Q: What are the target and the starting design?

A: The target is a bacterial polymerase beta nucleotidyltransferase domain-containing protein, and the binder is a nanobody. Residues are numbered sequentially along each chain, without an antibody scheme. All structures and binding effects here are computed, and would need experiments to confirm them.

Target: MATVPDPVNYSVQRFLAALRQRVQTAYLYGSQVRGTATEWSDIDVAVVSLDFSADLFEERLRLMRLAAQIDDRIEPHPFTPEDFNDTDPLVSEIRRTGVRIA

Starting design: QVQLQESGGGLVQAGGSLRLSCAVSGSTVSDLAMGWYRQAPGKQREFVASISYGDLTVYRDSVKGRFTISRDNAKNTVYLQMNSLKPEDTAVYYCNALSVSDDDLLLITEYWGQGTQVTVSS

Predicted structure:
């Protein structure tokens, strides 16, 4: 969290605070943590919760509607704990390069 | 209408403790996502701590382990327990609330208190 710009951190914290799901863990990843972000860059946020249904596509759409109310650069990516495992190349990248924010 | 009233600020020696309170009126504290922010002179407002609808607590790295956010539904109040205070914690502390509609629109209304001054002397 200390490594991200204050405006980005402000938006991400408001997004996390607005979640109704019980969050097991969350990560900031992508350009925001690599130091390559511009003002047009997405804010990629992974959220891991047991409260997400198996229809993660629908869950992502719901999270995108919430994010749009806060900062439309936020690109949420929901996972269940079962789905958040190292066999998924995206999860492996998030765990390797991401910043844990919850 | 939702109103937030902070209290508990003051002057304290480094290493000391304070408990900030945010009394909520016009809504039930359990129906809000609550947080604490702070602003020191000449600096931007910064996140301190939050507690979500789902009881997720998140802290700024520099306060983690020293500060604790909690919710007391019976008193309709949110607290920030601040231990091991340092001079760099000196700021005006603001209570924040988000009301998110419980429907597919997910409309957000945001509320702020007026702030309470915390001064930590060395």

Q: How does the binder sit?

A: It covers two helical stretches and a loop. Its framework residues Tyr37 and Phe47 rest on target Tyr10 and Gln13, while Ala33 and Ser52 meet target Ala17. In CDR2, Tyr53 lies against target Ala18 and Arg20, and Leu56 against Val23 and Ala102.

In CDR3, Leu98 and Glu110 engage target Arg14, the latter through a salt bridge. Leu106 and Ile108 cover the target helix from Arg62 to Ile70, and Val100 and Asp104 form backbone hydrogen bonds with target Arg20 and Arg65, respectively.

Q: Is Gly54→Lys, in CDR2, likely to make the binder stickier?

A: Yes, it is predicted to be stickier. Glycine only grazes the target loop from Leu19 to Arg22, whereas lysine's long chain rests against Arg22, which may outweigh their like charges. Binder Arg60 gains a salt bridge to target Asp6, though binder Glu46 also nears that acid, and Leu106 gains a backbone hydrogen bond to target Gln69. This becomes the working design.

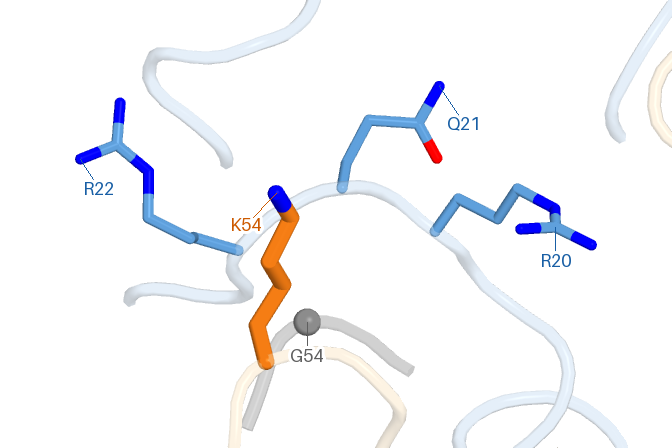
Gly54→Lys beside target Arg20, Gln21 and Arg22, with the old side chain gray, the new one orange and target residues blue. These views use one predicted model apiece and draw its polar contacts as dashes; the discussion ignores those that don't recur across predictions.

Q: After Asp102→Glu, in CDR3, does binding go down?

A: Yes, predicted binding falls. Aspartate has no stable contact, and the longer glutamate reaches target Arg20 to form a salt bridge. However, binder Leu106 and Ile108 lose their backbone hydrogen bonds to target Gln69, which may cost more than the bridge supplies.

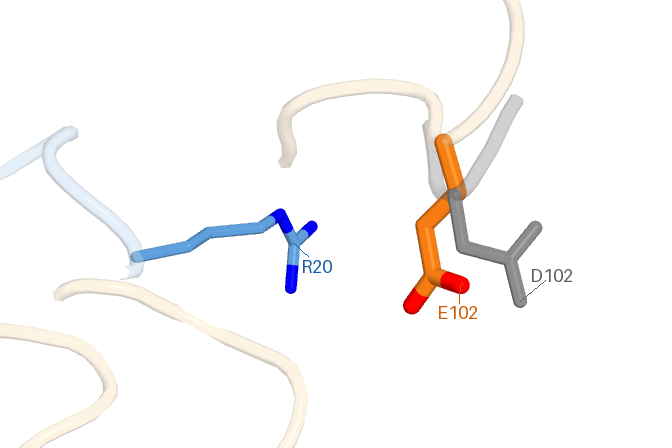
Asp102→Glu with target Arg20.

Q: Should Asp102→Tyr be considered a downgrade?

A: Yes, a predicted downgrade. Tyrosine adds contact with target Leu19 and Arg20 and a hydrogen bond to the Ala18 backbone, but binder Val100 loses its backbone bond to Arg20. Again, a new contact comes at an existing one's expense.

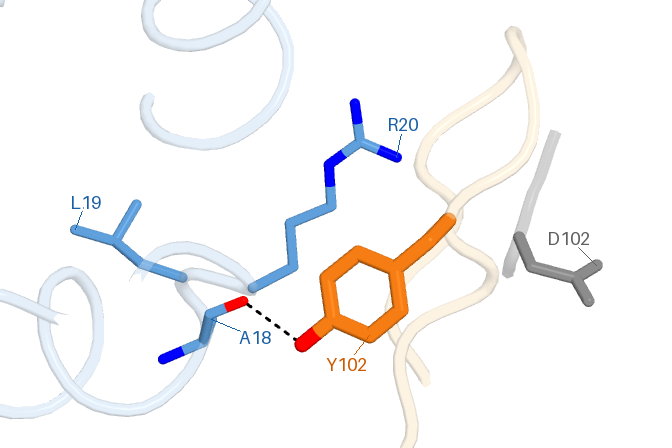
Asp102→Tyr with target Ala18, Leu19 and Arg20.

Q: Would Leu106→Glu, in CDR3, leave binding unaffected?

A: No, predicted binding drops sharply. Leucine lies against target Arg62 and Leu66. Glutamate keeps the backbone bond to Gln69 and pairs with Arg62, but gives up that packing. A salt bridge seems a poor substitute for nonpolar cover here.

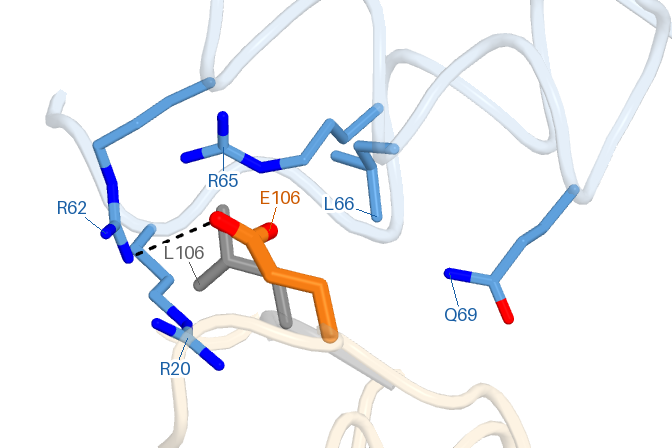
Leu106→Glu with target Arg62, Arg65, Leu66 and Gln69.

Q: Does neighboring Leu107→Phe promise a stickier binder?

A: No, it is expected to be less sticky. Leucine brushes target Gln69, and phenylalanine finds no steady partner. Both flanking binder residues lose their backbone bonds to Gln69, suggesting that the ring disturbs this stretch.

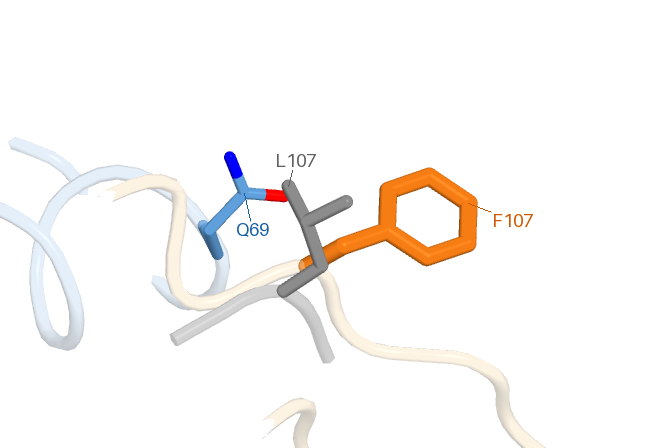
Leu107→Phe with target Gln69.

Q: Does binding decline with Tyr53→Arg, in CDR2?

A: Yes, steeply in the prediction. Tyrosine lies against target Ala18 and Arg20, but the arginine variant has no reliable placement, so its contacts cannot be read. Replacing a ring with a positive charge beside Arg20 is a plausible cause.

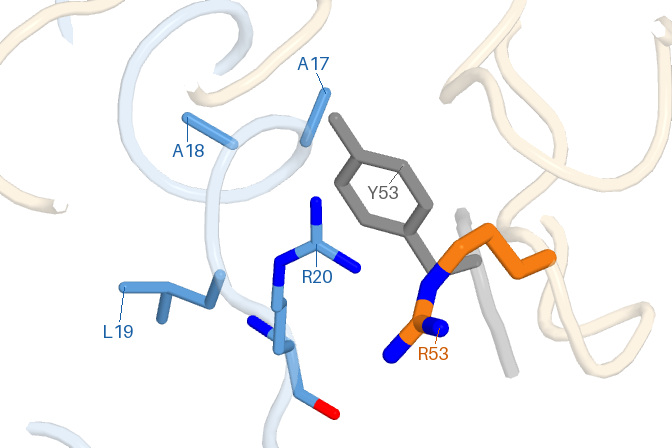
Tyr53→Arg overlaid on the working design's pose, with target Ala17, Ala18, Leu19 and Arg20.

Q: Is the CDR3 pair Ser101→Ala and Leu107→Arg a step down?

A: No, it is computed to be a lateral move. Neither serine nor alanine at 101 holds a contact, and arginine only skims target Gln69, as leucine does. The working design stays as it is.

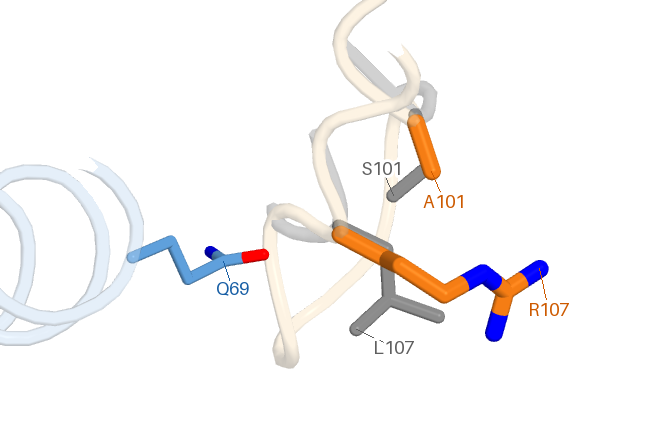
Ser101→Ala and Leu107→Arg with target Gln69.

Q: Is it true that Leu107→Ile leaves binding alone?

A: No, modelled binding drops. Both isomers make only glancing contact with target Gln69, so the contacts do not explain the loss.

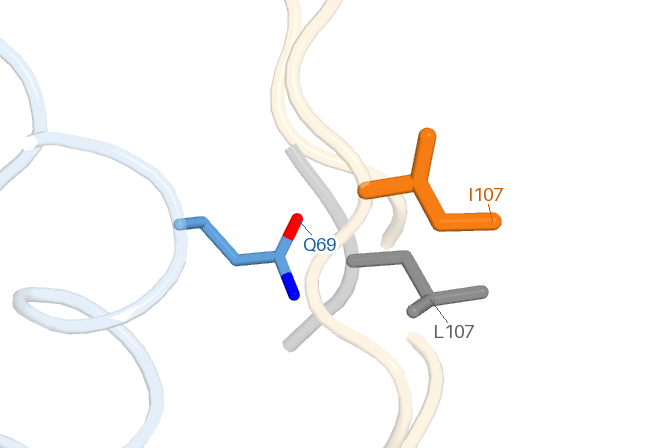
Leu107→Ile with target Gln69.

Q: Is Leu105→Phe, also in CDR3, likely to tighten the grip?

A: No, a looser grip is predicted. Leucine lightly touches target Arg65 and Gln69, while the ring makes no lasting contact. The added bulk apparently has nothing to settle against.

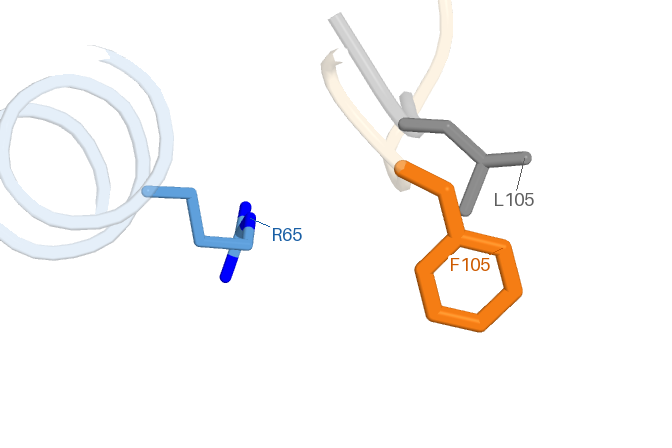
Leu105→Phe with target Arg65.

Q: Does binding go down after Asp104→Thr?

A: Yes, it is predicted to go down. In the working design this CDR3 aspartate has a salt bridge to target Arg62 and a backbone bond to Arg65. Neutral threonine merely grazes Arg65, and binder Ile108 loses its bond to target Gln69. Binder Asp61 newly touches target Met1, but the lost anchoring probably matters more.

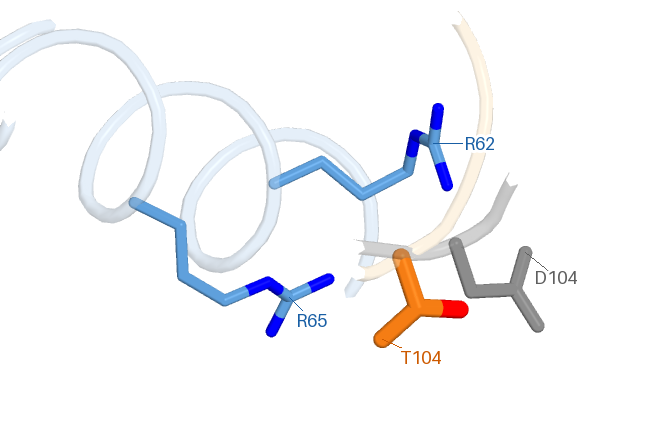
Asp104→Thr with target Arg62 and Arg65.

Q: Do Ile108→Leu and Glu110→Asp, together in CDR3, count as a downgrade?

A: No, a predicted upgrade. Leucine keeps isoleucine's backbone bond to target Gln69 and its contact with Gln69 and Ile70, though not Leu66. The shorter aspartate retains the salt bridge to target Arg14, and binder Asn96 gains a hydrogen bond to that arginine. Arg14 may be better held, but neither mutation can be credited alone. Both enter the working design.

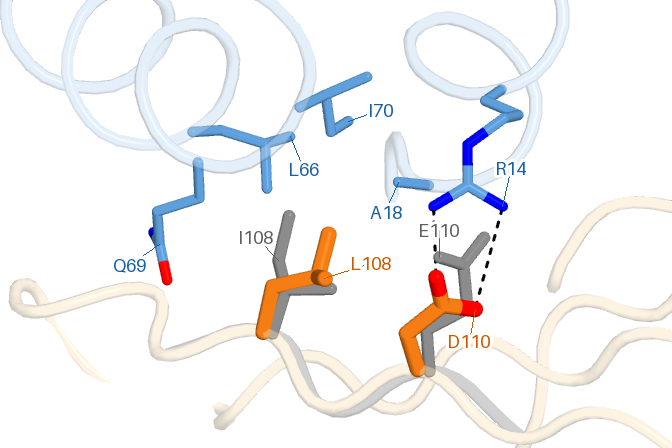
Ile108→Leu and Glu110→Asp with target Arg14, Leu66, Gln69 and Ile70.

Q: Would binding be indifferent to Asp110→Trp?

A: No, a large drop is predicted. Tryptophan rests against target Arg14 and Ile70 but cannot form the salt bridge. Binder Asn96 and Leu98 also lose Arg14, and Val100 loses target Leu66. The acid seems to support a cluster of contacts that the ring disrupts.

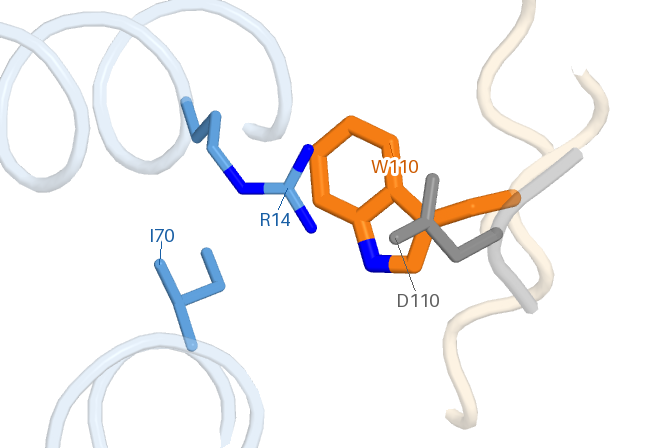
Asp110→Trp with target Arg14 and Ile70.

Q: Should Asp102→Phe with Leu108→Ile make the binder stickier?

A: No, it is modelled as much less sticky. Phenylalanine lies against target Arg20, which aspartate only brushes, and the restored isoleucine regains target Leu66. Yet binder Asn96 loses its bond to target Arg14, and Val100 loses both Arg20 and Leu66. Those losses may explain the fall, though the two mutations cannot be separated.

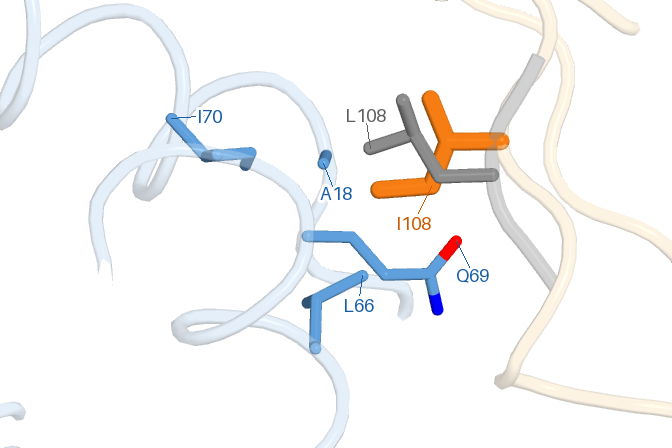
Leu108→Ile with target Leu66, Gln69 and Ile70.

Q: Does Asp102→Tyr lower binding in the present working design?

A: Yes, predicted binding is lower here too. Tyrosine makes fuller contact with target Arg20 than aspartate does, and no loss appears elsewhere, so the contacts leave this result unexplained.

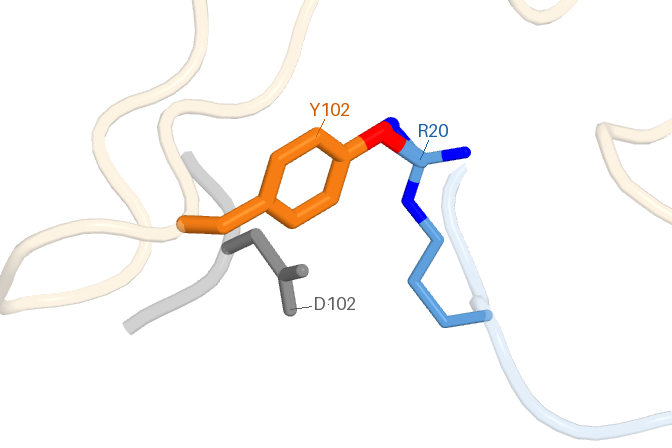
Asp102→Tyr with target Arg20.

Q: Is Val100→Met with Leu107→Val a downgrade?

A: Yes, a large one by prediction. Methionine touches target Arg20 but lacks valine's backbone bond to it and its contact with Leu66. Position 107 still just skims target Gln69. Binder Val58 gains target Gln13, while Asn96 and Leu98 lose Arg14. The longer chain at 100 may displace CDR3, although the change at 107 could contribute.

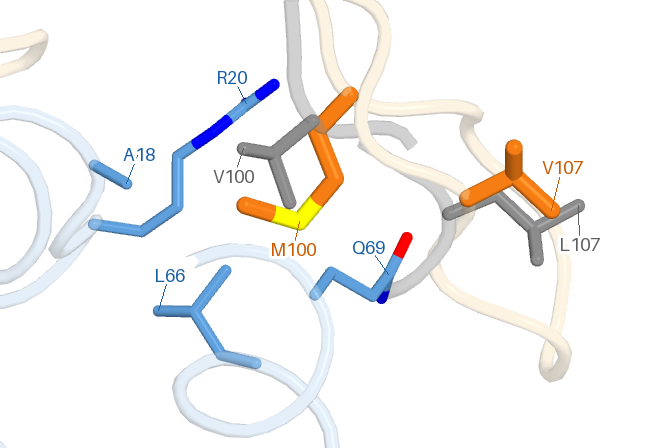
Val100→Met and Leu107→Val with target Ala18, Arg20, Leu66 and Gln69.

Q: Would Ser99→Asp, in CDR3, leave binding unchanged?

A: No, predicted binding rises. Neither residue holds a target contact, but binder Val100 now meets target Ala18, and Asp102 settles against Arg20. The effect is presumably indirect, through loop shape or attraction to this arginine-rich surface. The working design takes on Asp99.

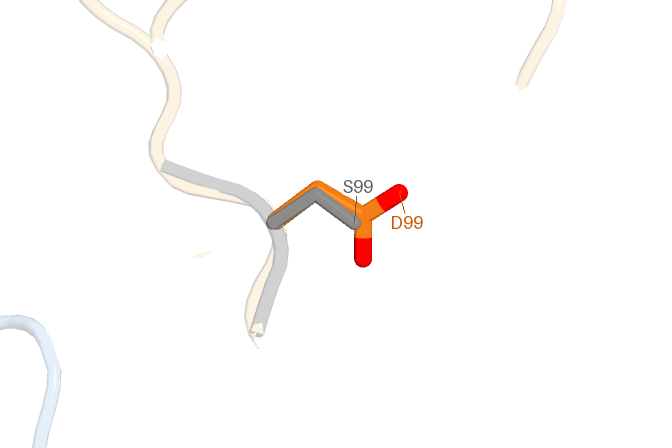
Ser99→Asp, with no target residue near enough to be drawn.

Q: Is Leu107→Thr likely to add stickiness?

A: No, predicted binding is about level. Threonine, like leucine, only brushes target Gln69, so the interface changes little. Leu107 stays.

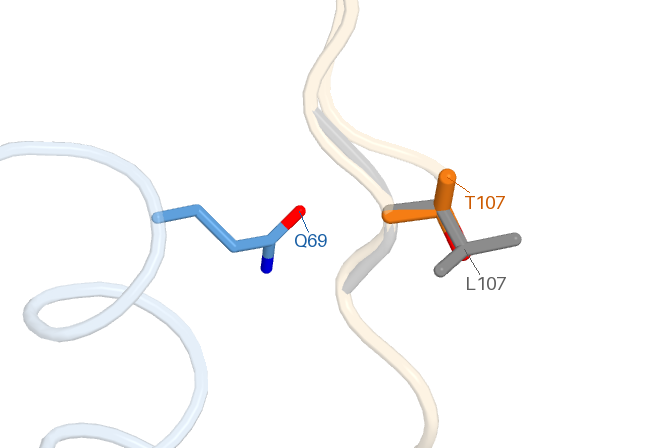
Leu107→Thr with target Gln69.

Q: After Leu98→Phe and Leu106→Met, does binding go down?

A: Yes, a decline is predicted. Phenylalanine adds target Ala17 to leucine's contacts with Arg14 and Ala18, but methionine loses target Arg62 and the backbone bond to Gln69. The binder shifts, gaining contact with target Leu16 and Gln21 while its Tyr37 and Arg45 leave target Arg14 and Tyr10, respectively. Either mutation could drive that movement.

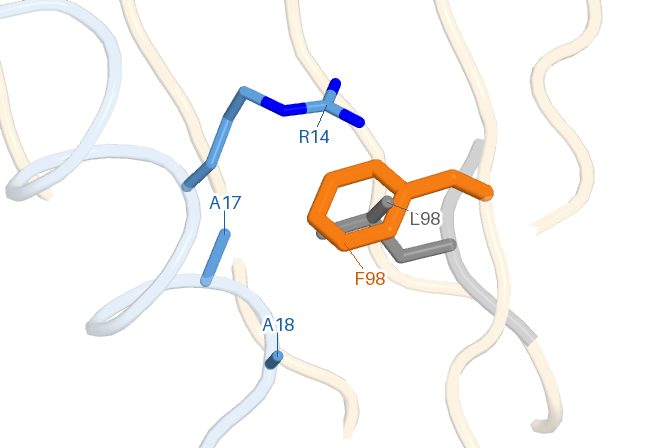
Leu98→Phe with target Arg14, Ala17 and Ala18.

Q: Which design comes out best overall?

A: The one carrying Gly54→Lys, Ser99→Asp, Ile108→Leu and Glu110→Asp. It is predicted to bind far better than the start, and its interface is modelled with confidence.

Final design: QVQLQESGGGLVQAGGSLRLSCAVSGSTVSDLAMGWYRQAPGKQREFVASISYKDLTVYRDSVKGRFTISRDNAKNTVYLQMNSLKPEDTAVYYCNALDVSDDDLLLLTDYWGQGTQVTVSS

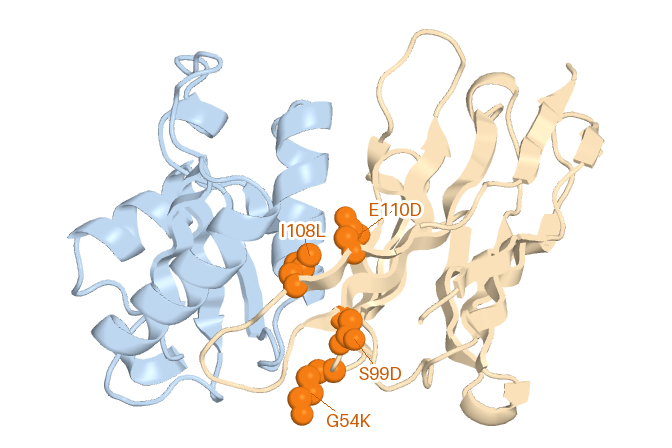
The whole final complex, with the target pale blue, the binder pale orange and side chains that differ from the start as orange spheres.

Q: What does this target want from a binder?

A: The predictions favor surrounding target Arg14 with an acid at binder position 110, a hydrogen-bonding Asn96 and a nonpolar Leu98. At the target loop, they favor aromatic Tyr53, long-chained Lys54 and compact Val100 with its backbone bond to Arg20. Along the helix from Arg62 to Ile70, they favor Asp104 and leucines at 106 and 108, which preserve backbone bonds to target Arg65 and Gln69. Aspartate also suits binder positions 99 and 102, despite little direct contact. The framework contacts with target Asp6, Tyr10 and Gln13 persist in the final design, but their importance is untested.

The predictions argue against arginine at binder position 53, glutamate at 106, threonine at 104, larger residues at 102, isoleucine at 107, and aromatic rings at 105, 107 or 110. A new salt bridge or ring contact tends not to pay when existing packing or backbone bonds are lost with it.